# Changing an antibody Fv against a Burkholderia cepacia complex DUF1902 domain-containing protein

Target sequence: MGHDRASLVKVTIKREDGMLFAKSADLEGLFVCAATNEQLSKRLMQAIAKLASFTSGVEVRVDPVLEGGATASDRPIDKFIVHYAAA

Starting Fv, numbered sequentially along each chain: VH: QVHLVQSGAEVKKPGASVKVSCKASGYNLLLGVIHWVRQAPGQRLEWMGWILPSFRTTRYSQKFQDRVTITRDTSASTAYMELSSLRSEDTAVYYCALSRIEGDDQIIDIWGQGTMVTVSS VL: DIVMTQSPDSLAVSLGERATINCKSSQNLLYSKNGKYYLAWYQQKPGQPPKLLFYWASTRASGVPDRFSGSGSGTDFTLTISSLQAEDVAVYYCHQSNITPYTFGGGTKVEIK

Backbone model:
Amino acid sequence: MGHDRASLVKVTIKREDGMLFAKSADLEGLFVCAATNEQLSKRLMQAIAKLASFTSGVEVRVDPVLEGGATASDRPIDKFIVHYAAA
Amino acid sequence: QVHLVQSGAEVKKPGASVKVSCKASGYNLLLGVIHWVRQAPGQRLEWMGWILPSFRTTRYSQKFQDRVTITRDTSASTAYMELSSLRSEDTAVYYCALSRIEGDDQIIDIWGQGTMVTVSS
Amino acid sequence: DIVMTQSPDSLAVSLGERATINCKSSQNLLYSKNGKYYLAWYQQKPGQPPKLLFYWASTRASGVPDRFSGSGSGTDFTLTISSLQAEDVAVYYCHQSNITPYTFGGGTKVEIK
Repeated sequence: MGHDRASLVKVTIKREDGMLFAKSADLEGLFVCAATNEQLSKRLMQAIAKLASFTSGVEVRVDPVLEGGATASDRPIDKFIVHYAAA
Repeated sequence: QVHLVQSGAEVKKPGASVKVSCKASGYNLLLGVIHWVRQAPGQRLEWMGWILPSFRTTRYSQKFQDRVTITRDTSASTAYMELSSLRSEDTAVYYCALSRIEGDDQIIDIWGQGTMVTVSS
Repeated sequence: DIVMTQSPDSLAVSLGERATINCKSSQNLLYSKNGKYYLAWYQQKPGQPPKLLFYWASTRASGVPDRFSGSGSGTDFTLTISSLQAEDVAVYYCHQSNITPYTFGGGTKVEIK
């Protein structure tokens, strides 16, 4: 019987040639690009969930960290809380 | 700079319930795991359960599963532990404690000051 | 449940001498996914909450004096105070957070002889 774990995935985001590129030292292999902050955040949540579930072998939920009342459209979300469900 | 401040001491009769609050300052509660741990006089520490506030996920020690409820109010930066059907053996100091997810979600490093709950007839 | 057994129950040590506290768990505390032992040590003085000394068996928490050391692996762990100081009089607890319910040892009371 396992037990729940949680982790923080911090993302480094760079803009180059009108595109946003994201990677993370907290989740090896994460690489995402997008044209807008909103698109990037959506793709990041999907990619983080998929990669984390694959490597851990359990169901994963991902939530953005929304600081200071900011929305995804205001600035790119660069922190995500990952919940690894008990097996 | 991270502080957990708990509500004041309580005196209860057997069969009643108690609800202890734990206010976090200097830390975004959504990035934490809040544990509840109690210590009866002269006894070892006893883990009761935790809440992951970002997902409202809770886990309880089987010993307390039927009587404990851990909740949170994110807007008030506060977690709560409610223990029902109190007995004299529930007399203890109740601690809230924090694990910071950016470090390790299973390492308790910040503790509240404790709340004495006395259950007597 | 993982049973945490500390020895001794109490310990009287002269100032400046070595204090050694042992902790044994009923199961291995290794979390295979990250290679860490989820064994922590806490110091508790009367009327105060516990204070974290070590986590992952041997990693020192911030602000903990160099005279404290944590070691061990598997099921056997040790906290050592190389040169006991007056402020080290306390009860010491080992704690596992590998498998719920998380459990604490019975404590070791350290006193000055």

All structures and binding differences described here were computed, not measured.

## Round 1: light-chain Tyr31Arg/Tyr38Phe

In CDR-L1, Tyr31 lay against target Arg5, which Tyr38 only grazed. The variant was predicted to bind far more weakly than the starting design, the first baseline, and could not be placed reliably. A positive charge beside Arg5 may have been repelled, although neither change was tested alone.

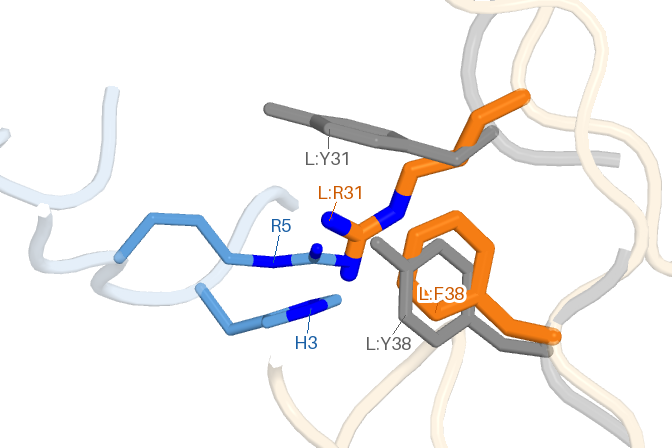
Light-chain Tyr31Arg/Tyr38Phe is overlaid on the baseline pose near target His3 and Arg5, with old side chains gray, new ones orange and target residues blue. Throughout, dashed lines are the polar contacts of just the one model drawn; a bond that most other predictions lack is treated as absent in the text.

## Round 2: light-chain Asn98Ser

Asn98, in CDR-L3, hydrogen-bonded through its backbone to target His3. Shortening it appeared to compromise predicted binding severely, leaving no dependable binding mode. Serine has the same backbone, so that bond alone did not explain the result.

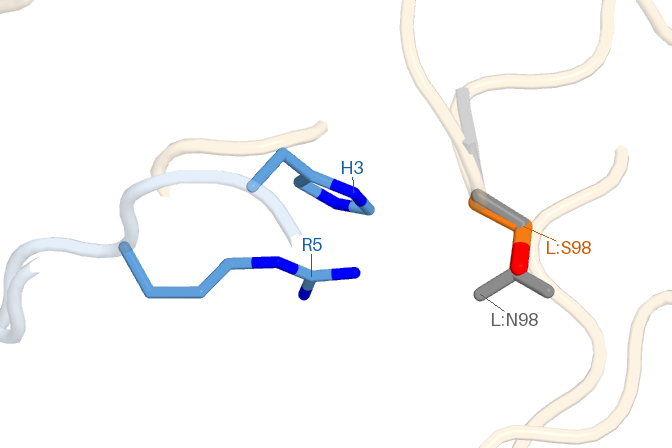
Light-chain Asn98Ser is overlaid on the baseline pose near target His3 and Arg5.

## Round 3: heavy-chain Ser54Asn

Ser54, in CDR-H2, rested on target Ile81. Predicted binding strength was higher than for the baseline, and the change was kept. Asparagine still met Ile81, while heavy-chain Leu31 lost touch with it. These contacts left the gain unexplained, though an amide offers more hydrogen-bonding options than a hydroxyl.

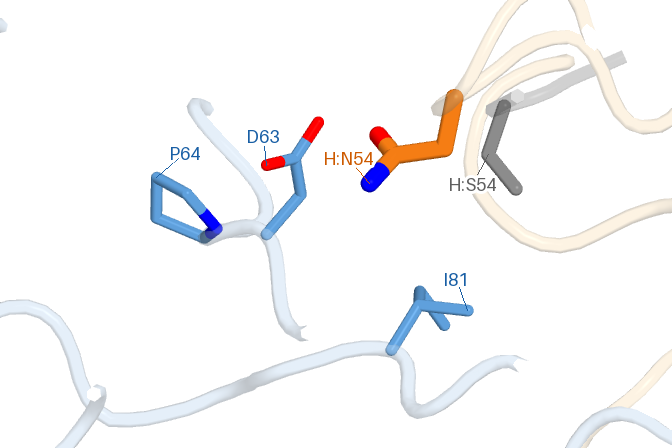
Heavy-chain Ser54Asn is shown with target Asp63, Pro64 and Ile81.

## Round 4: heavy-chain Leu30Val

Leu30, in CDR-H1, brushed target Val65, Leu66 and Ile81. The calculation gave weaker binding. Valine skimmed only Ile81. Heavy-chain Leu31 and Pro53 gained Ile81, and Asp105 formed a salt bridge with target Arg5, but heavy-chain Leu52 and Phe55 lost target Ala6 and Val62, respectively. The shorter side chain may have let the loops settle less favorably.

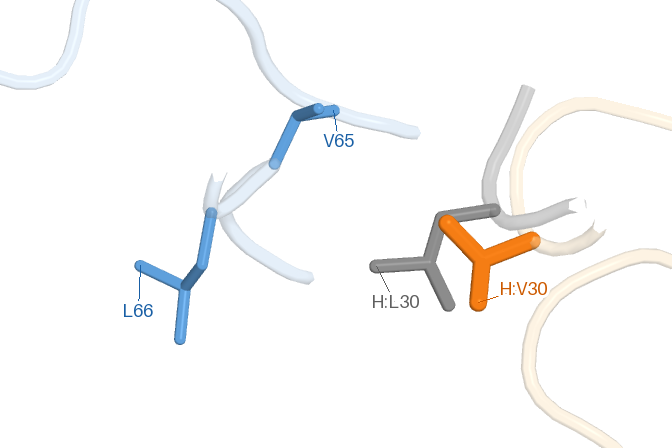
Heavy-chain Leu30Val is shown with target Val65 and Leu66.

## Round 5: heavy-chain Asn28Gln/Ile101Val

Asn28, in CDR-H1, lightly touched target Val65 and Glu67, while Ile101, in CDR-H3, nestled against Ala6, Ser7, Leu8 and Ile81. The variant was predicted to bind much more weakly, and its position on the target was uncertain. Trimming a well-packed isoleucine plausibly cost hydrophobic contact, but Gln28 could also have contributed.

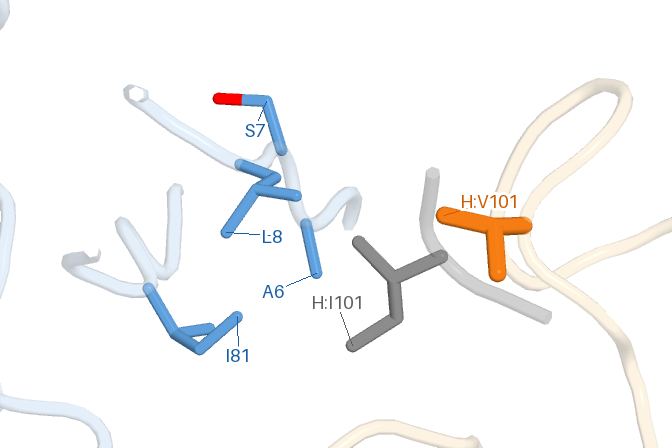
Heavy-chain Ile101Val is overlaid on the baseline pose near target Ala6, Ser7, Leu8 and Ile81.

## Round 6: heavy-chain Asp105Gln

Asp105, in CDR-H3, lay against target Arg5 and Ala6 and hydrogen-bonded to the Ala6 backbone. Glutamine appeared to undermine modelled binding badly, and no convincing complex emerged. It may have been too long to make that close bond.

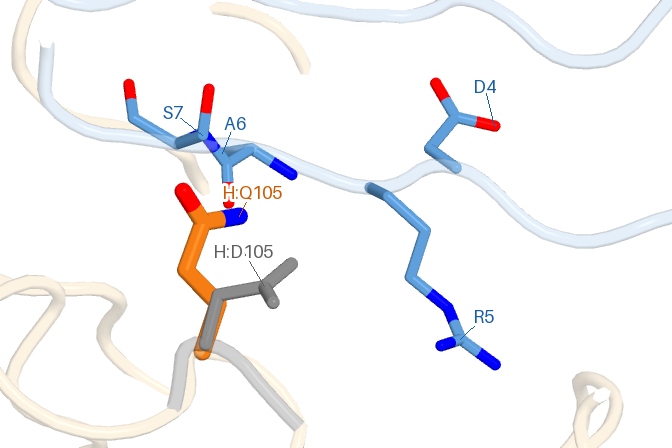
Heavy-chain Asp105Gln is overlaid on the baseline pose near target Asp4, Arg5, Ala6 and Ser7.

## Round 7: heavy-chain Leu52Pro

Leu52, in CDR-H2, contacted target Ala6 and His83. Predicted binding strength fell below the baseline's. Proline made no lasting contact, and heavy-chain Phe55 lost target Arg61, Val62 and Asp63. Heavy-chain Pro53 reached target Ile81 and Arg56 formed a salt bridge with Asp63, but proline's short, rigid ring probably cost more packing than these restored.

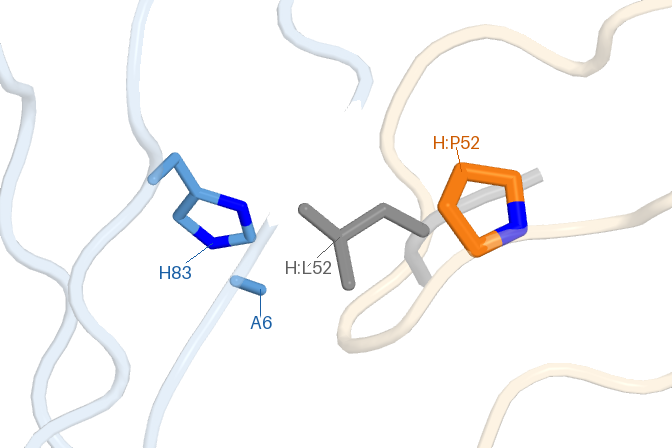
Heavy-chain Leu52Pro is shown with target Ala6 and His83.

## Round 8: heavy-chain Asp105Ser

Asp105 still touched target Arg5 and Ala6 and bonded to the latter's backbone. Tighter binding was computed, and serine joined the baseline. It gave up Arg5 but retained both the packing and the hydrogen bond at Ala6. Together with the glutamine result, this suggested that the site needed a short polar group more than a negative charge.

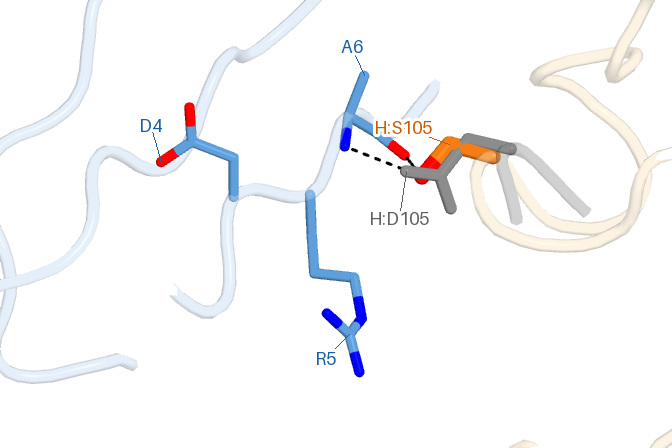
Heavy-chain Asp105Ser is shown with target Asp4, Arg5 and Ala6.

## Round 9: heavy-chain Leu52Tyr

Leu52 again started against target Ala6 and His83. Variant and baseline were predicted to bind about equally, so leucine stayed. Tyrosine preserved those contacts and hydrogen-bonded to the target Asp4 backbone. Other contacts formed nearby, but heavy-chain Phe55 lost target Arg61, Val62 and Ile81, so gains and losses may have cancelled.

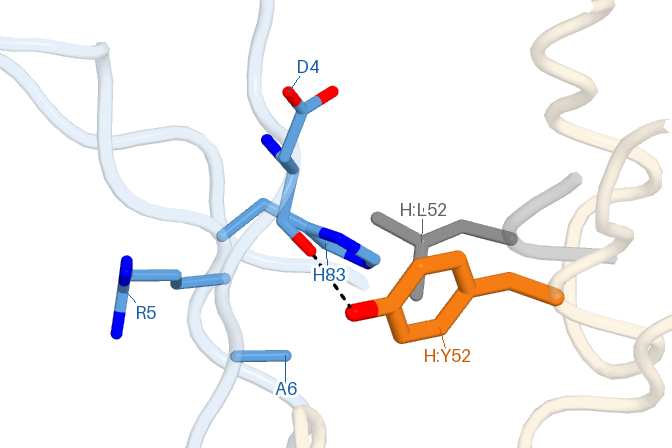
Heavy-chain Leu52Tyr is shown with target Asp4, Arg5, Ala6 and His83.

## Round 10: light-chain Ile99Tyr/Thr100Phe

In CDR-L3, Ile99 leaned on target His3, and Thr100 shared a backbone-to-backbone hydrogen bond with Gly2. The pair appeared to reduce predicted binding sharply. Tyr99 met target Met1 and Phe100 met His3, but the Gly2 bond disappeared, as did a bond that light-chain Asn98's backbone had been making to target Arg5. The bulky rings may have displaced the target's N-terminus.

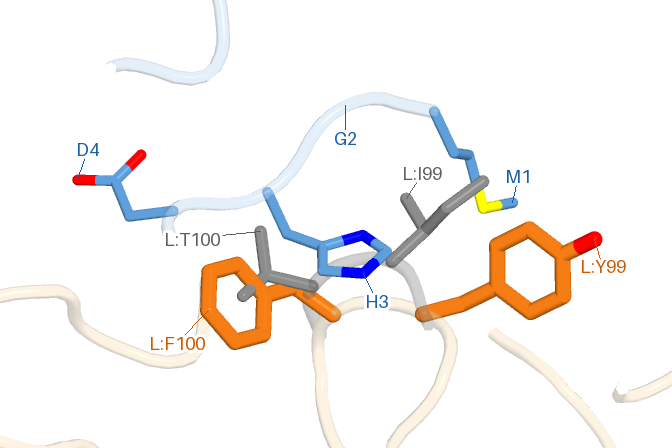
Light-chain Ile99Tyr/Thr100Phe is shown with target Met1, Gly2, His3 and Asp4.

## Round 11: heavy-chain Asn54Ala

In the baseline, Asn54 now hydrogen-bonded to the backbone of target Pro64 as well as touching Ile81. Predicted binding strength was far lower with alanine, and no trustworthy pose was found. A methyl group cannot make that bond, which suggested why asparagine had helped.

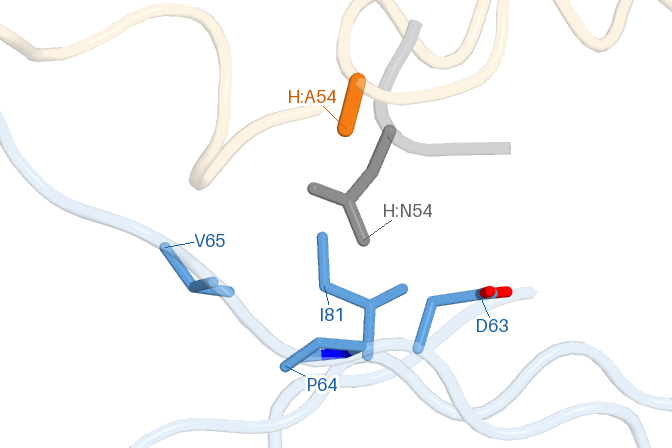
Heavy-chain Asn54Ala is shown with target Asp63, Pro64, Val65 and Ile81.

## Round 12: heavy-chain Arg59Ser/Gln106Glu

Arg59, in CDR-H2, formed a salt bridge with target Asp4, and Gln106, in CDR-H3, lay against Arg5. Much weaker binding was computed, with the complex poorly defined. Removing Asp4's positive partner while adding a negative charge nearby was a plausible cause, though the two effects could not be separated.

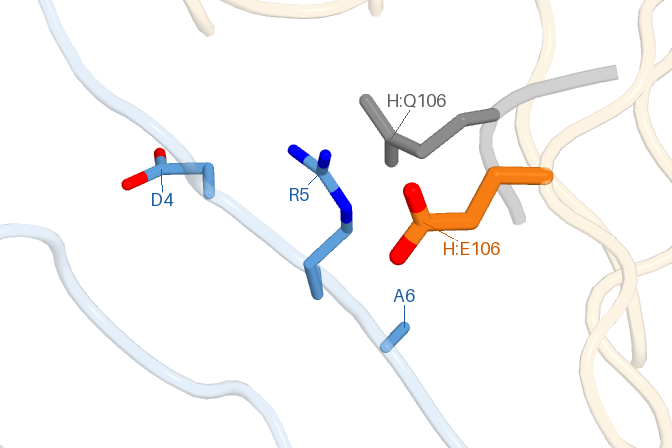
Heavy-chain Gln106Glu is overlaid on the baseline pose near target Asp4, Arg5 and Ala6.

## Round 13: light-chain Ile99Pro

Ile99 rested against target His3. The proline variant was predicted to bind more weakly than the baseline. It kept that contact, but neighboring Asn98 exchanged its backbone and side-chain hydrogen bonds with target Arg5 for bonding to His3. Proline's constrained backbone probably reoriented its neighbor.

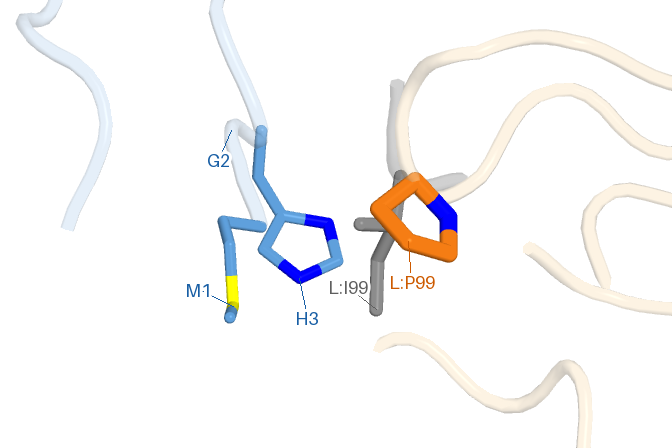
Light-chain Ile99Pro is shown with target Met1, Gly2 and His3.

## Round 14: light-chain Tyr38His/Tyr102Asn

Tyr38 grazed target Arg5, and Tyr102, in CDR-L3, grazed Asp4. Replacing both appeared to impair modelled binding greatly. His38 stayed marginal and Asn102 hydrogen-bonded to target His3, but light-chain Asn98 lost its bonds to Arg5 and Ile99 lost His3. Despite their faint contacts, one or both tyrosines may have supported CDR-L3.

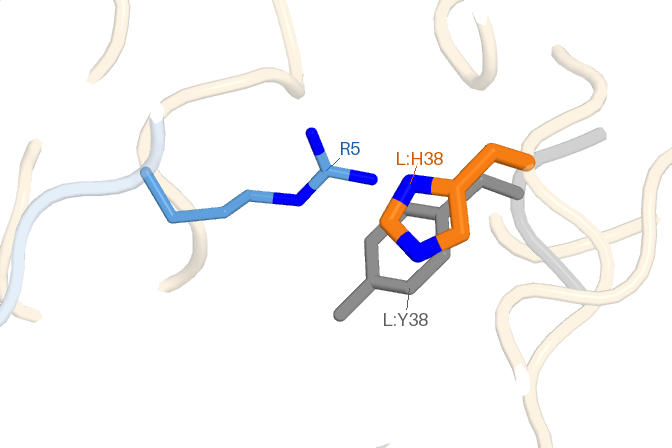
Light-chain Tyr38His is shown with target Arg5.

## Round 15: heavy-chain Leu52Met/Phe55Met

In CDR-H2, Leu52 touched target Ala6 and His83, while Phe55 covered Arg61, Val62, Asp63, Ile81 and His83. Predicted binding strength rose above the baseline's, and both changes were kept.

Met52 retained only Ala6, and Met55 lay on Asp63 and Pro64. Heavy-chain Asn54 gained target Val65, heavy-chain Glu102 gained Leu8, and light-chain Tyr38 settled against Arg5. Hydrogen bonds to target Arg61 and Ser56 were lost, along with light-chain Ile99's contact with His3. The flexible methionines may have let the surrounding loops fit better, but neither could be credited alone.

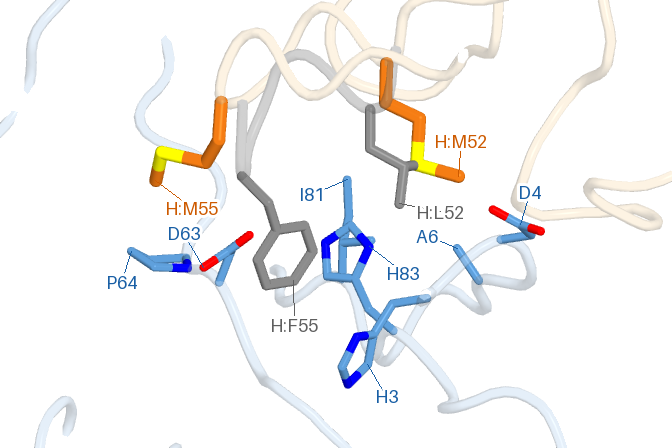
Heavy-chain Leu52Met/Phe55Met is shown with target Ala6, Asp63, Pro64, Ile81 and His83.

## Round 16: light-chain Thr100Arg

Thr100 now only brushed target Asp4. Computed binding was essentially unaltered, so threonine remained. Arginine lay against Asp4 and formed a salt bridge, and light-chain Lys33 reached target Ala87, but light-chain Tyr38 lost its packing on Arg5. Since heavy-chain Arg59 already paired with Asp4, another positive charge perhaps added little.

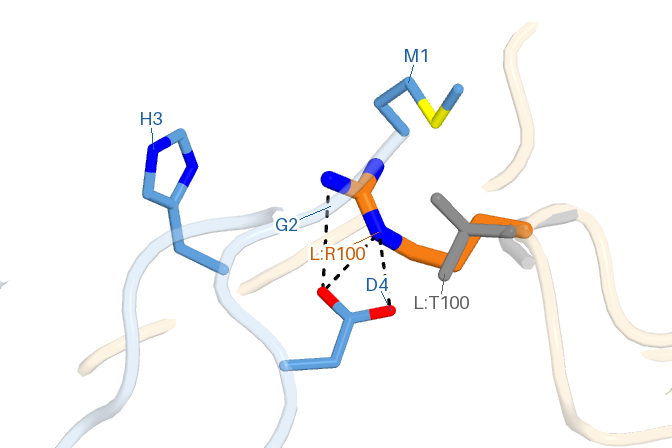
Light-chain Thr100Arg is shown with target Met1, Gly2, His3 and Asp4.

## The resulting design

The best design carried heavy-chain Leu52Met/Ser54Asn/Phe55Met/Asp105Ser and the original light chain. Its interface was modelled with confidence, and it was predicted to bind far better than the start.

Its sequence: VH: QVHLVQSGAEVKKPGASVKVSCKASGYNLLLGVIHWVRQAPGQRLEWMGWIMPNMRTTRYSQKFQDRVTITRDTSASTAYMELSSLRSEDTAVYYCALSRIEGDSQIIDIWGQGTMVTVSS VL: DIVMTQSPDSLAVSLGERATINCKSSQNLLYSKNGKYYLAWYQQKPGQPPKLLFYWASTRASGVPDRFSGSGSGTDFTLTISSLQAEDVAVYYCHQSNITPYTFGGGTKVEIK

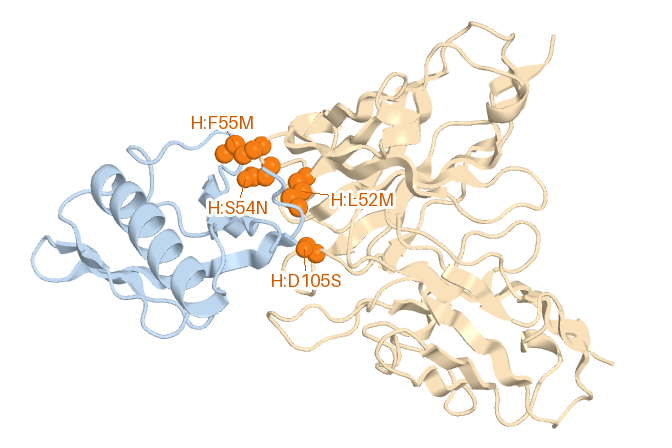
The whole complex is shown with the target pale blue, the binder pale orange and side chains that differ from the start as orange spheres.

## What the predictions favored

Along target Asp4 to Leu8, the predictions favored a short polar side chain at heavy-chain 105, bonding to the Ala6 backbone. They also favored keeping heavy-chain Arg59 opposite Asp4 and Ile101 against Ala6, Leu8 and Ile81, although these were tested only in paired changes. Target Arg5 was best served by neutral partners: hydrogen bonds from light-chain Asn98 and packing from light-chain Tyr31 and Tyr38 and heavy-chain Gln106.

Around target Asp63 to Val65, the predictions favored an amide at heavy-chain 54 to bond with the Pro64 backbone, flexible hydrophobic methionines together at 52 and 55, and leucine over valine at 30.

They disfavored proline at heavy-chain 52 or light-chain 99, glutamine at heavy-chain 105, shortening heavy-chain Asn54 or light-chain Asn98, and paired aromatics at light-chain 99 and 100. Every variant modelled as losing the bonding between light-chain Asn98 and target Arg5 fared worse, and a new salt bridge or hydrogen bond did not by itself ensure a predicted gain.